# Design review: a nanobody against a MurR/RpiR family regulator

The target is a MurR/RpiR family transcriptional regulator from Mesorhizobium.

Target sequence: MKSLGLKDKPKSLHEIKTAIAKREVRLSPALEKVARQALERPEIVAFESAAEIANRCSVSTTALTRLARCFGFSTFREMKKVFQDNLRSGSARFATQAPKIVRSVQPG

Starting nanobody, numbered sequentially rather than by an antibody scheme: QVQLVESGGGLVQAGGTLKLSCAASGSISSIETMAWYRQAPGKQRELVASILSSGITKYADSVKGRFTISKDNAENTLYLRMNSLKPEDTAVYYCKAIKGIGDDEADYWGQGTQVTVSS

Computed backbone of the complex, before any changes:
Amino acid sequence: MKSLGLKDKPKSLHEIKTAIAKREVRLSPALEKVARQALERPEIVAFESAAEIANRCSVSTTALTRLARCFGFSTFREMKKVFQDNLRSGSARFATQAPKIVRSVQPG
Amino acid sequence: QVQLVESGGGLVQAGGTLKLSCAASGSISSIETMAWYRQAPGKQRELVASILSSGITKYADSVKGRFTISKDNAENTLYLRMNSLKPEDTAVYYCKAIKGIGDDEADYWGQGTQVTVSS
Repeated sequence: MKSLGLKDKPKSLHEIKTAIAKREVRLSPALEKVARQALERPEIVAFESAAEIANRCSVSTTALTRLARCFGFSTFREMKKVFQDNLRSGSARFATQAPKIVRSVQPG
Repeated sequence: QVQLVESGGGLVQAGGTLKLSCAASGSISSIETMAWYRQAPGKQRELVASILSSGITKYADSVKGRFTISKDNAENTLYLRMNSLKPEDTAVYYCKAIKGIGDDEADYWGQGTQVTVSS
């Protein structure tokens, strides 16, 4: 039995990048620009509100919701969680070191 | 309906230490992110430090190594410990909370507390 649709939501930034690179998600030019900005500076997505992110990208918060739905998320807040969890992975690694490493390797 | 009340600002000499507090009250159960911003006269408001509900933090480059953001979840209070203060840290410091509301987010701001660092 093949697992059709069981992994339609990315669980990591790597999976989001891979979906774009392998053309598993079709994005309009505008949404592709937003996705690229988000992946270049993932800490902004993790820490800022949807309104602040939309303003930064010169789009509406509705556009952020549309982007999230392209990847199979129900809401932008759901997609944002993946960005926040990505920092937790890096932060956990960073947490076994002195705090200055966090300062020199600010996520994003 | 989140209320944020900052305290702990004041006048301090360069090199000194100050600790800011921001008490959160009201409908606080879905606050996902809290942050400190600052605004000096004639400048844009800028992020100083931010903390996620998971405890992961982010700092502005200008304050790394000198400032520490933390949160006491039992008291619902955000802190900013500022060491090695410089005159350029002089600003009004604002507390911010991002609360999840259904599928959306809402930003809440405190009224600010003045920090003045004399040389």

Every structure here is a computed model, and every binding outcome is a prediction rather than a measurement.

## Alanine in place of Glu105

If the binder is given alanine in place of Glu105, it is predicted to bind far worse. This CDR3 glutamate forms a salt bridge with target Lys80, lies against Arg77 and hydrogen-bonds to the Ala50 backbone. Alanine can supply neither polar interaction, and the mutant has no reliable placement on the target. The starting design remains the parent sequence, the best so far and the basis for the next mutant.

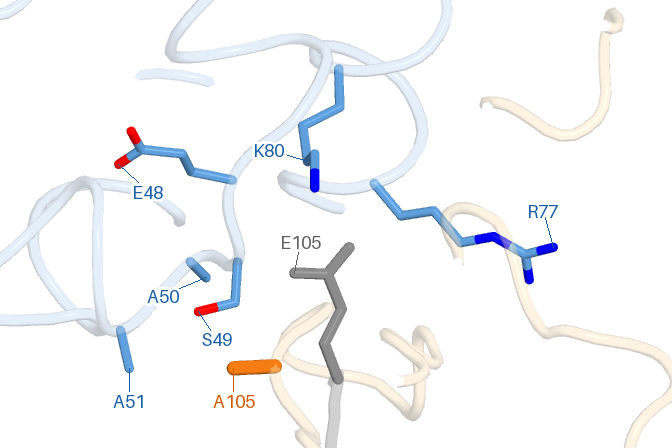
Alanine (new side chain, orange) in place of Glu105 (old side chain, gray), with target Ala50, Arg77 and Lys80 in blue. Here and below, any dashes link polar atoms that lie close in one sampled model; the description keeps to bonds found in a majority of the models.

## Tryptophan in place of Gly102

Tryptophan in place of Gly102 is a large predicted regression from the parent sequence. The backbone of this CDR3 glycine hydrogen-bonds to target Arg77, and the mutant yields no convincing complex. Tryptophan may crowd the arginine or disfavor a loop shape that glycine allows. Glycine stays.

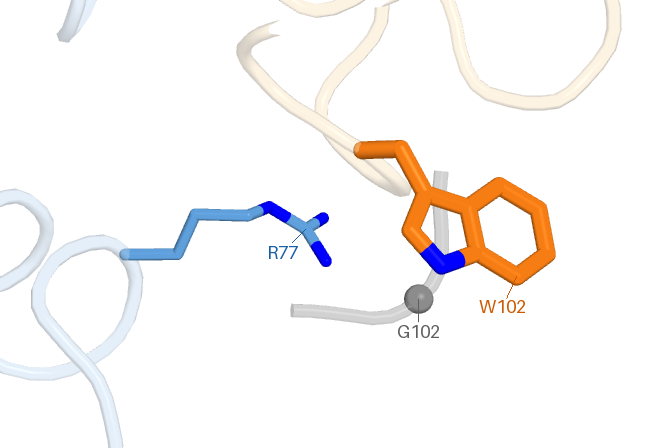
Tryptophan in place of Gly102, laid onto the parent's pose beside target Arg77.

## Proline in place of Glu105

Modelled with the target, the mutant with proline in place of Glu105 is seemingly a much weaker binder, and is dropped. Its position on the target is uncertain. Proline removes the carboxylate that engages target Ala50 and Lys80. It also constrains the backbone, but the alanine result suggests that losing the acidic side chain is enough.

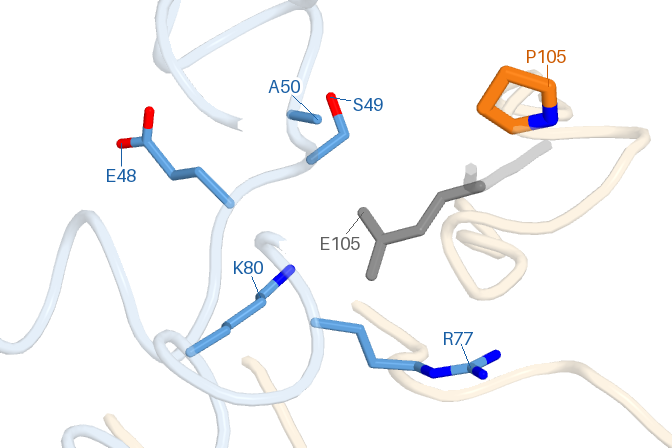
Proline in place of Glu105, near target Ala50, Arg77 and Lys80.

## Tyrosine in place of Ser50 and proline in place of Leu52

From what the model says, tyrosine in place of Ser50 with proline in place of Leu52 likely diminishes binding severely. Both original CDR2 residues rest against target Phe47, and Leu52 also meets target Gln84. No dependable pose remains. Tyrosine could overfill the space and proline could distort the loop, but their effects cannot be separated. Neither is kept.

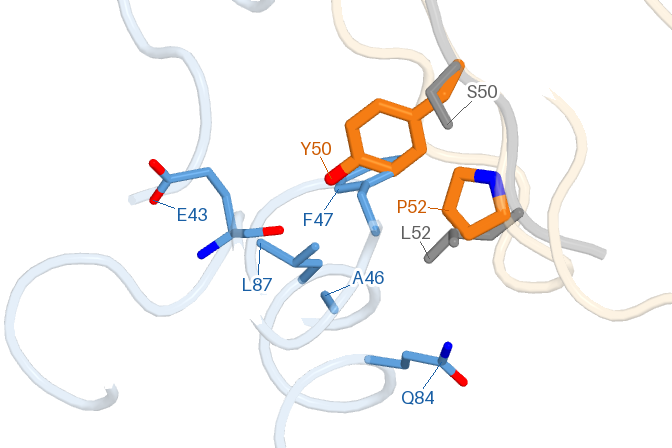
Tyrosine in place of Ser50 and proline in place of Leu52, laid onto the parent's pose near target Phe47 and Gln84.

## Arginine in place of Ser50

Given arginine in place of Ser50, the binder is expected to bind much less well, so serine stays. The small serine fits against target Phe47, whereas the mutant cannot be placed with confidence. A long, charged side chain is probably hard to accommodate beside that ring.

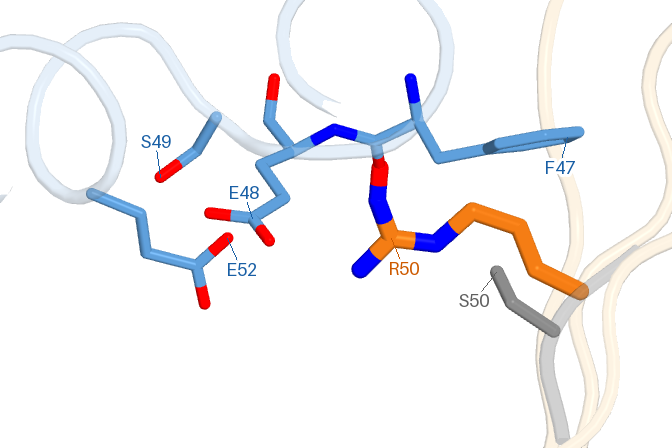
Arginine in place of Ser50, with target Phe47, Glu48 and Glu52.

## Leucine in place of Ile51 and methionine in place of Thr57

Leucine in place of Ile51 with methionine in place of Thr57 brings essentially no predicted change from the parent sequence. Both original CDR2 residues only graze target Phe47. The pose shifts, leaving Leu51 without a lasting contact and Met57 brushing target Phe47 and Ala98. These side chains seem peripheral, and neither mutation is kept.

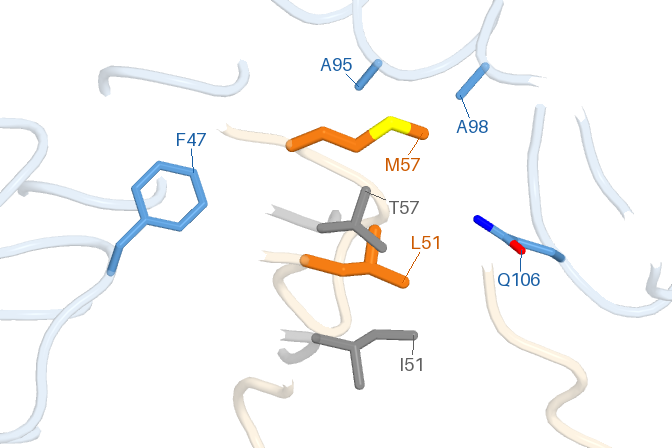
Leucine in place of Ile51 and methionine in place of Thr57, with target Phe47 and Ala98.

## Phenylalanine in place of Leu52

In the modelled complex, phenylalanine in place of Leu52 seemingly makes a far weaker binder. Leucine sits against target Phe47 and Gln84, while the mutant finds no credible binding position. Both side chains are hydrophobic, so the ring's size or shape is the likelier problem. Leucine stays.

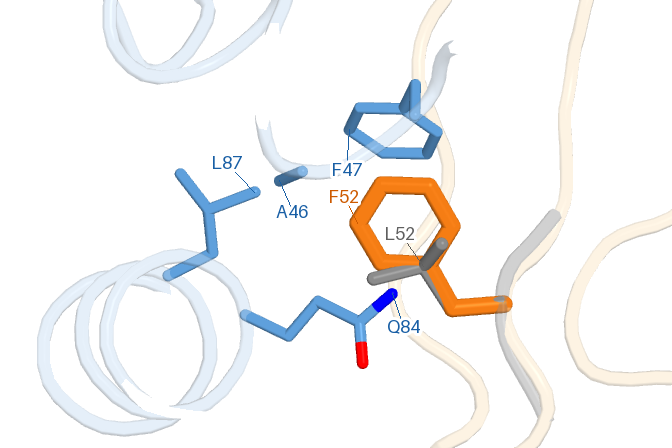
Phenylalanine in place of Leu52, laid onto the parent's pose near target Phe47, Gln84 and Leu87.

## Leucine in place of Lys58 and glycine in place of Tyr59

According to the model, leucine in place of Lys58 with glycine in place of Tyr59 likely enhances binding. In the parent's CDR2, Lys58 lies against target Glu43 and Phe47, and Tyr59 has no persistent partner. In the shifted pose, Leu58 keeps the lysine's contacts and adds target Arg93 and Phe94, while Gly59 forms backbone-to-backbone hydrogen bonds with target Arg93 and Ala95.

Binder Thr57 and Asp61 also gain backbone bonds, to target Arg93 and Ala95 respectively, and binder Lys64 meets target Phe94. Leucine may offer a better nonpolar surface while glycine lets the backbones approach, but neither can be credited alone. Both enter the parent sequence.

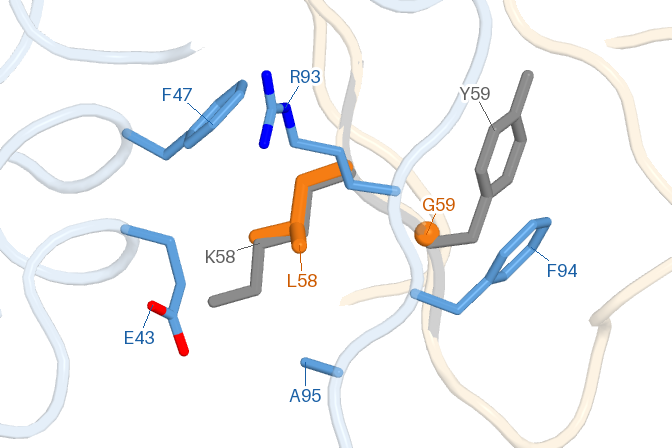
Leucine in place of Lys58 and glycine in place of Tyr59, with the old binder laid onto the new pose near target Phe47, Arg93, Phe94 and Ala95.

## Isoleucine in place of Gly100

If the binder receives isoleucine in place of Gly100, it is predicted to bind better. This CDR3 glycine scarcely reaches target Arg77, whereas isoleucine settles against it. Binder Glu105 gains a salt bridge to that arginine, and binder Glu32 a hydrogen bond to target Gln84. Isoleucine plausibly steadies the arginine by covering its hydrocarbon stem. The mutation is carried forward.

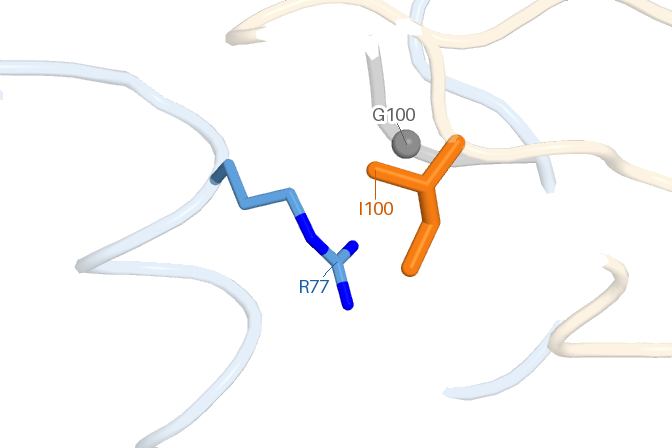
Isoleucine in place of Gly100, beside target Arg77.

## Phenylalanine in place of Leu52, in the updated parent sequence

Phenylalanine in place of Leu52 is a predicted regression from this parent sequence too, though a smaller one. Leucine here contacts target Phe47, and the ring adds Ala46, Gln84 and Leu87. The pose shifts, with gains that include a salt bridge from binder Arg45 to target Glu52. However, binder Ile56 leaves target Leu87, Leu58 leaves target Phe94, and Gly59 loses its bond to target Arg93. The added contacts apparently do not repay those losses, so leucine stays.

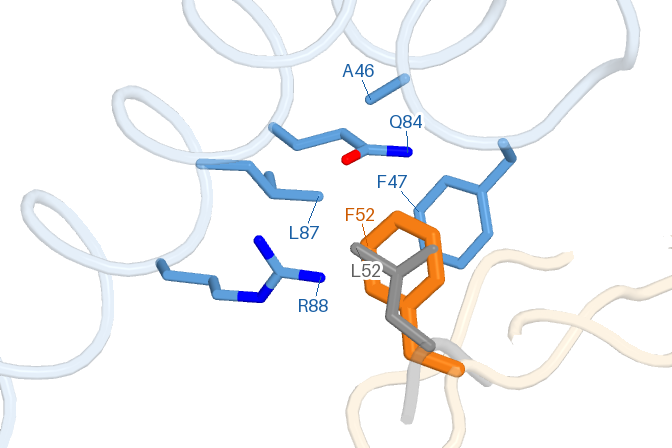
Phenylalanine in place of Leu52, among target Ala46, Phe47, Gln84 and Leu87.

## Arginine in place of Ser50 and glycine in place of Asp107

As modelled, the mutant with arginine in place of Ser50 and glycine in place of Asp107 seems a far weaker binder, and is discarded. It has no trustworthy pose. In CDR3, glycine removes an acid close to target Glu52 but sacrifices a hydrogen bond to target Ser49. The arginine beside target Phe47 is damaging alone in the starting design, so glycine's share is unknown.

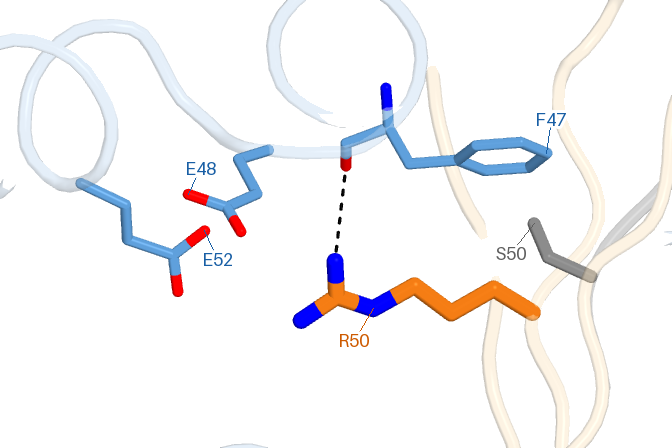
Arginine in place of Ser50, near target Phe47, Glu48 and Glu52.

## Aspartate in place of Glu32

The model suggests that aspartate in place of Glu32 has little effect on binding. The shorter CDR1 acid keeps the hydrogen bond to target Gln84 but loses the salt bridge to Arg77. That bridge may be dispensable because binder Glu105 also pairs with the arginine. The parent sequence is unchanged.

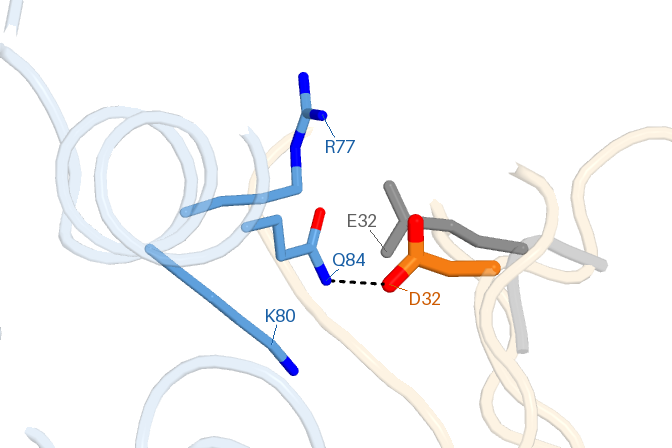
Aspartate in place of Glu32, with target Arg77, Lys80 and Gln84.

## Tryptophan in place of Leu58

Given tryptophan in place of Leu58, the binder is expected to bind about as well as before. Tryptophan keeps leucine's contacts with target Glu43 and Phe47 but not Arg93 and Phe94. As the pose shifts, binder Gly59 loses its backbone bonds and Glu32 its bond to target Gln84. A new hydrogen bond from binder Tyr37 to target Glu48 may partly compensate. Leucine is retained.

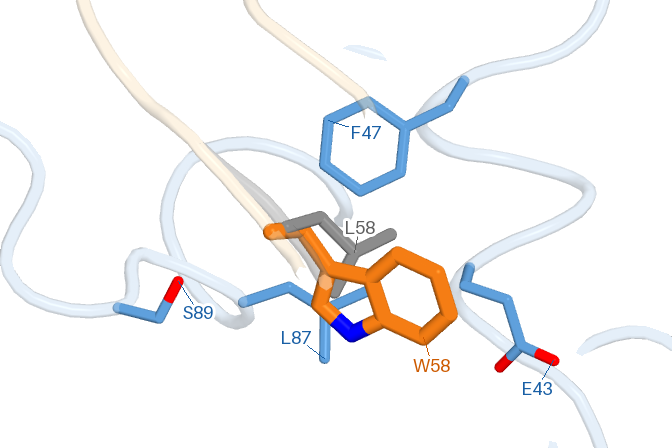
Tryptophan in place of Leu58, with the old binder laid onto the new pose near target Glu43 and Phe47.

## Aspartate in place of Glu105

Aspartate in place of Glu105 is a predicted improvement on the parent sequence, and is adopted. It preserves the salt bridges to target Arg77 and Lys80, the Ser49 contact and the Ala50 backbone bond, while its packing moves from Lys80 to Ala50. Binder Glu32 also gains a salt bridge to target Lys80. The same charge on a shorter side chain seems to fit this basic site more snugly.

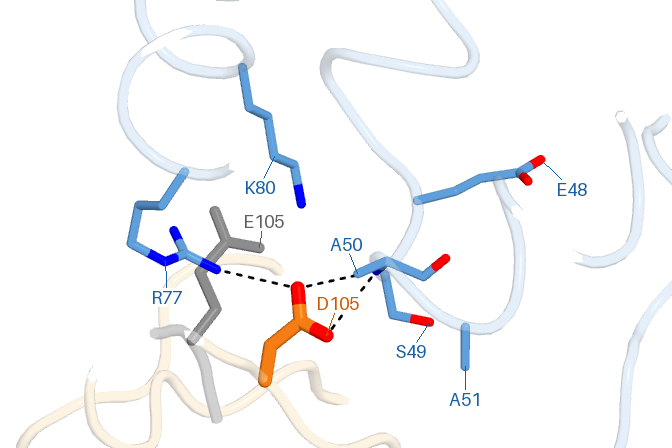
Aspartate in place of Glu105, with target Ser49, Ala50, Arg77 and Lys80.

## Glutamate in place of Ile56

Modelled in complex, the mutant with glutamate in place of Ile56 is seemingly little different as a binder, and is not kept. This CDR2 position still lies against target Leu87 and Arg88, and adds a salt bridge to the latter. The pose shift may cancel that gain: binder Gln44 leaves target Lys100, Leu58 leaves target Arg93, and Gly59 loses its bond to target Ala95.

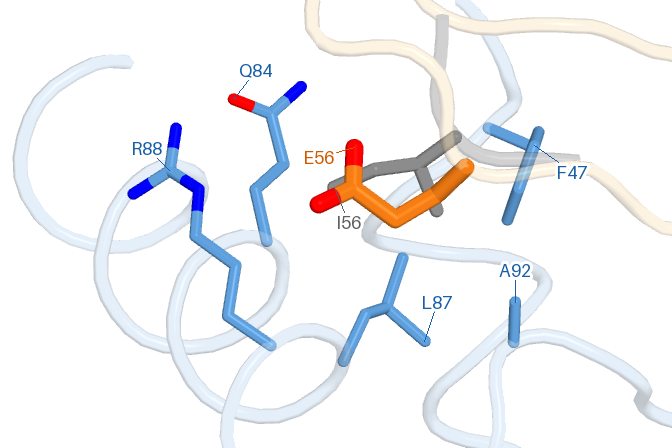
Glutamate in place of Ile56, beside target Leu87 and Arg88.

## Isoleucine in place of Leu58

From what the model says, isoleucine in place of Leu58 likely leaves binding about the same. It retains target Glu43, Phe47 and Arg93 but loses Phe94, and binder Gln44 parts from target Lys100. A similarly sized aliphatic side chain appears adequate here, although the parent sequence keeps leucine.

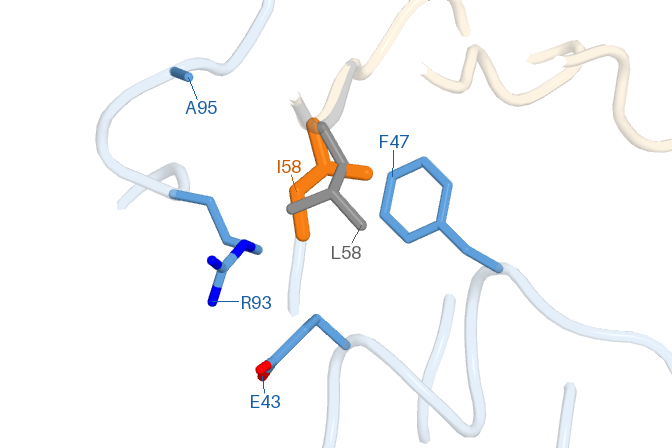
Isoleucine in place of Leu58, with the old binder laid onto the new pose near target Glu43, Phe47 and Arg93.

## Phenylalanine in place of Asp105

If the binder is given phenylalanine in place of Asp105, it is expected to bind far worse. The ring cannot replace the salt bridges to target Arg77 and Lys80 or the bond to Ala50, and no well-defined complex emerges. Like alanine and proline, it points to a need for an acid here. Aspartate stays.

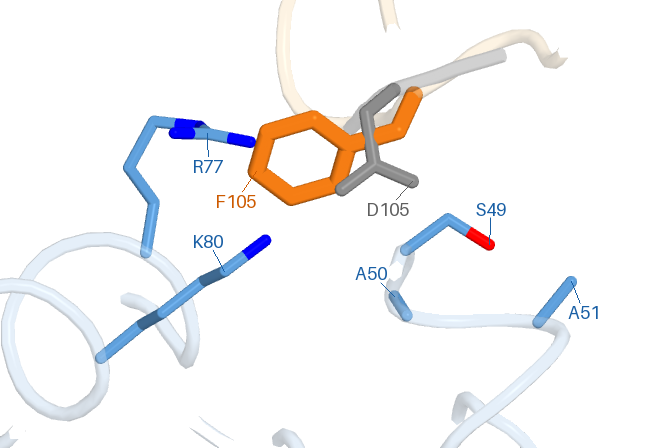
Phenylalanine in place of Asp105, laid onto the parent's pose near target Ala50, Arg77 and Lys80.

## Tyrosine in place of Leu58

Tyrosine in place of Leu58 is a steep predicted regression from the parent sequence, and is dropped. It holds target Glu43 and Phe47 but loses Arg93 and Phe94. In the shifted pose, binder Tyr37 gains a hydrogen bond to target Glu48, while binder Glu32, Gln44 and Ile56 lose target Lys80, Lys100 and Leu87 respectively. The larger tryptophan is tolerated with similar local contacts, albeit in an earlier parent, so neither bulk nor those contacts explain the size of the drop.

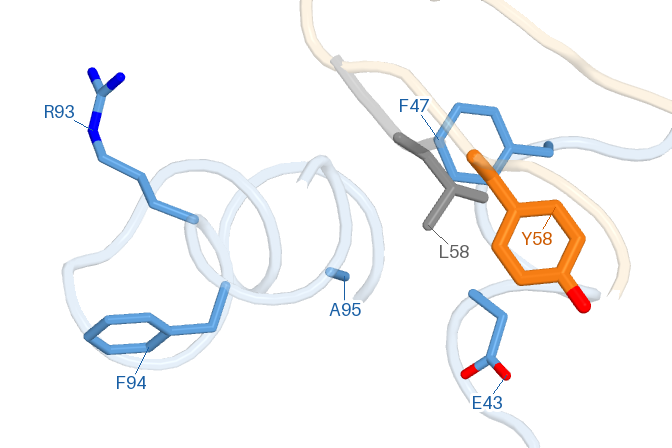
Tyrosine in place of Leu58, with target Glu43, Phe47, Arg93 and Phe94.

## Tryptophan in place of Asp107

The modelled mutant with tryptophan in place of Asp107 is seemingly a much weaker binder. Aspartate hydrogen-bonds to target Ser49 and touches Glu52 despite their like charges, whereas tryptophan only skims both. Binder Thr33 gains contact with target Phe47, and Gln44 loses target Lys100. The lost bond and close fit probably outweigh any relief from repulsion, and aspartate stays.

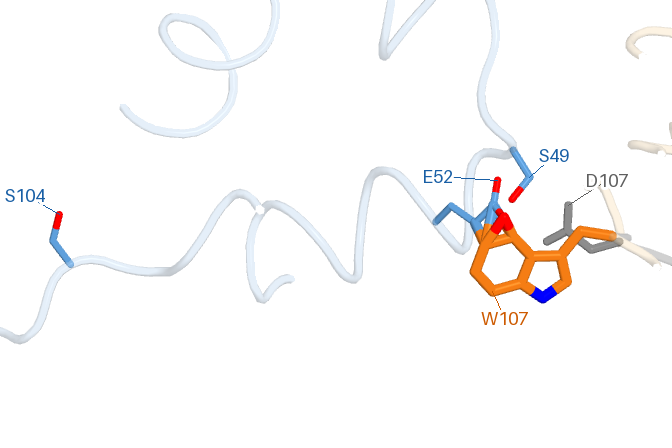
Tryptophan in place of Asp107, near target Ser49 and Glu52.

## The final design and what the target wants

The best design carries leucine in place of Lys58, glycine in place of Tyr59, isoleucine in place of Gly100 and aspartate in place of Glu105. It is predicted to bind far better than the start, with a confidently modelled interface.

Final sequence: QVQLVESGGGLVQAGGTLKLSCAASGSISSIETMAWYRQAPGKQRELVASILSSGITLGADSVKGRFTISKDNAENTLYLRMNSLKPEDTAVYYCKAIKIIGDDDADYWGQGTQVTVSS

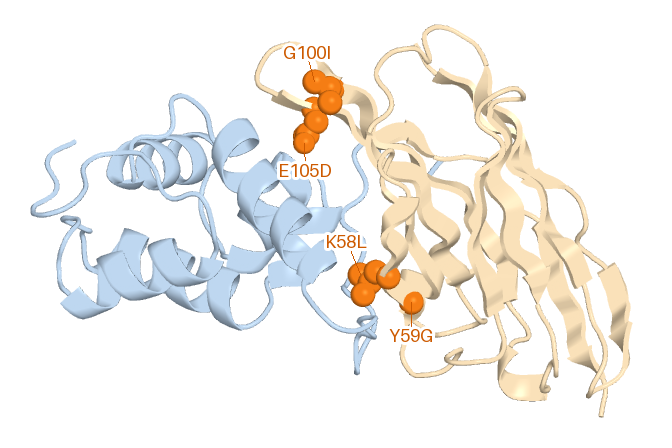
The whole final complex, with the target pale blue, the binder pale orange and the side chains that differ from the start as orange spheres.

In CDR3, the predictions favor an acid at binder position 105, preferably aspartate, to engage target Arg77, Lys80 and the Ala50 backbone. They also favor isoleucine at 100 against target Arg77, glycine over tryptophan at 102, and aspartate over tryptophan at 107, beside target Ser49. In CDR1, either acid serves at 32. Binder Lys96 pairs with target Glu52 and binder Ile98 meets target Glu48 and Ser49, but neither is tested by mutation.

In CDR2, the predictions favor modest side chains around target Phe47: serine at 50, leucine at 52, and leucine or isoleucine at 58. Binder Leu58 and Gly59 are favored as a pair, which brings backbone bonding to the target loop from Arg93 to Ala95. Position 56 accepts isoleucine or glutamate. The predictions argue against losing the acid at 105, and against arginine at 50, phenylalanine at 52 or tyrosine at 58. They also caution against pursuing an extra local contact when it displaces the rest of the interface.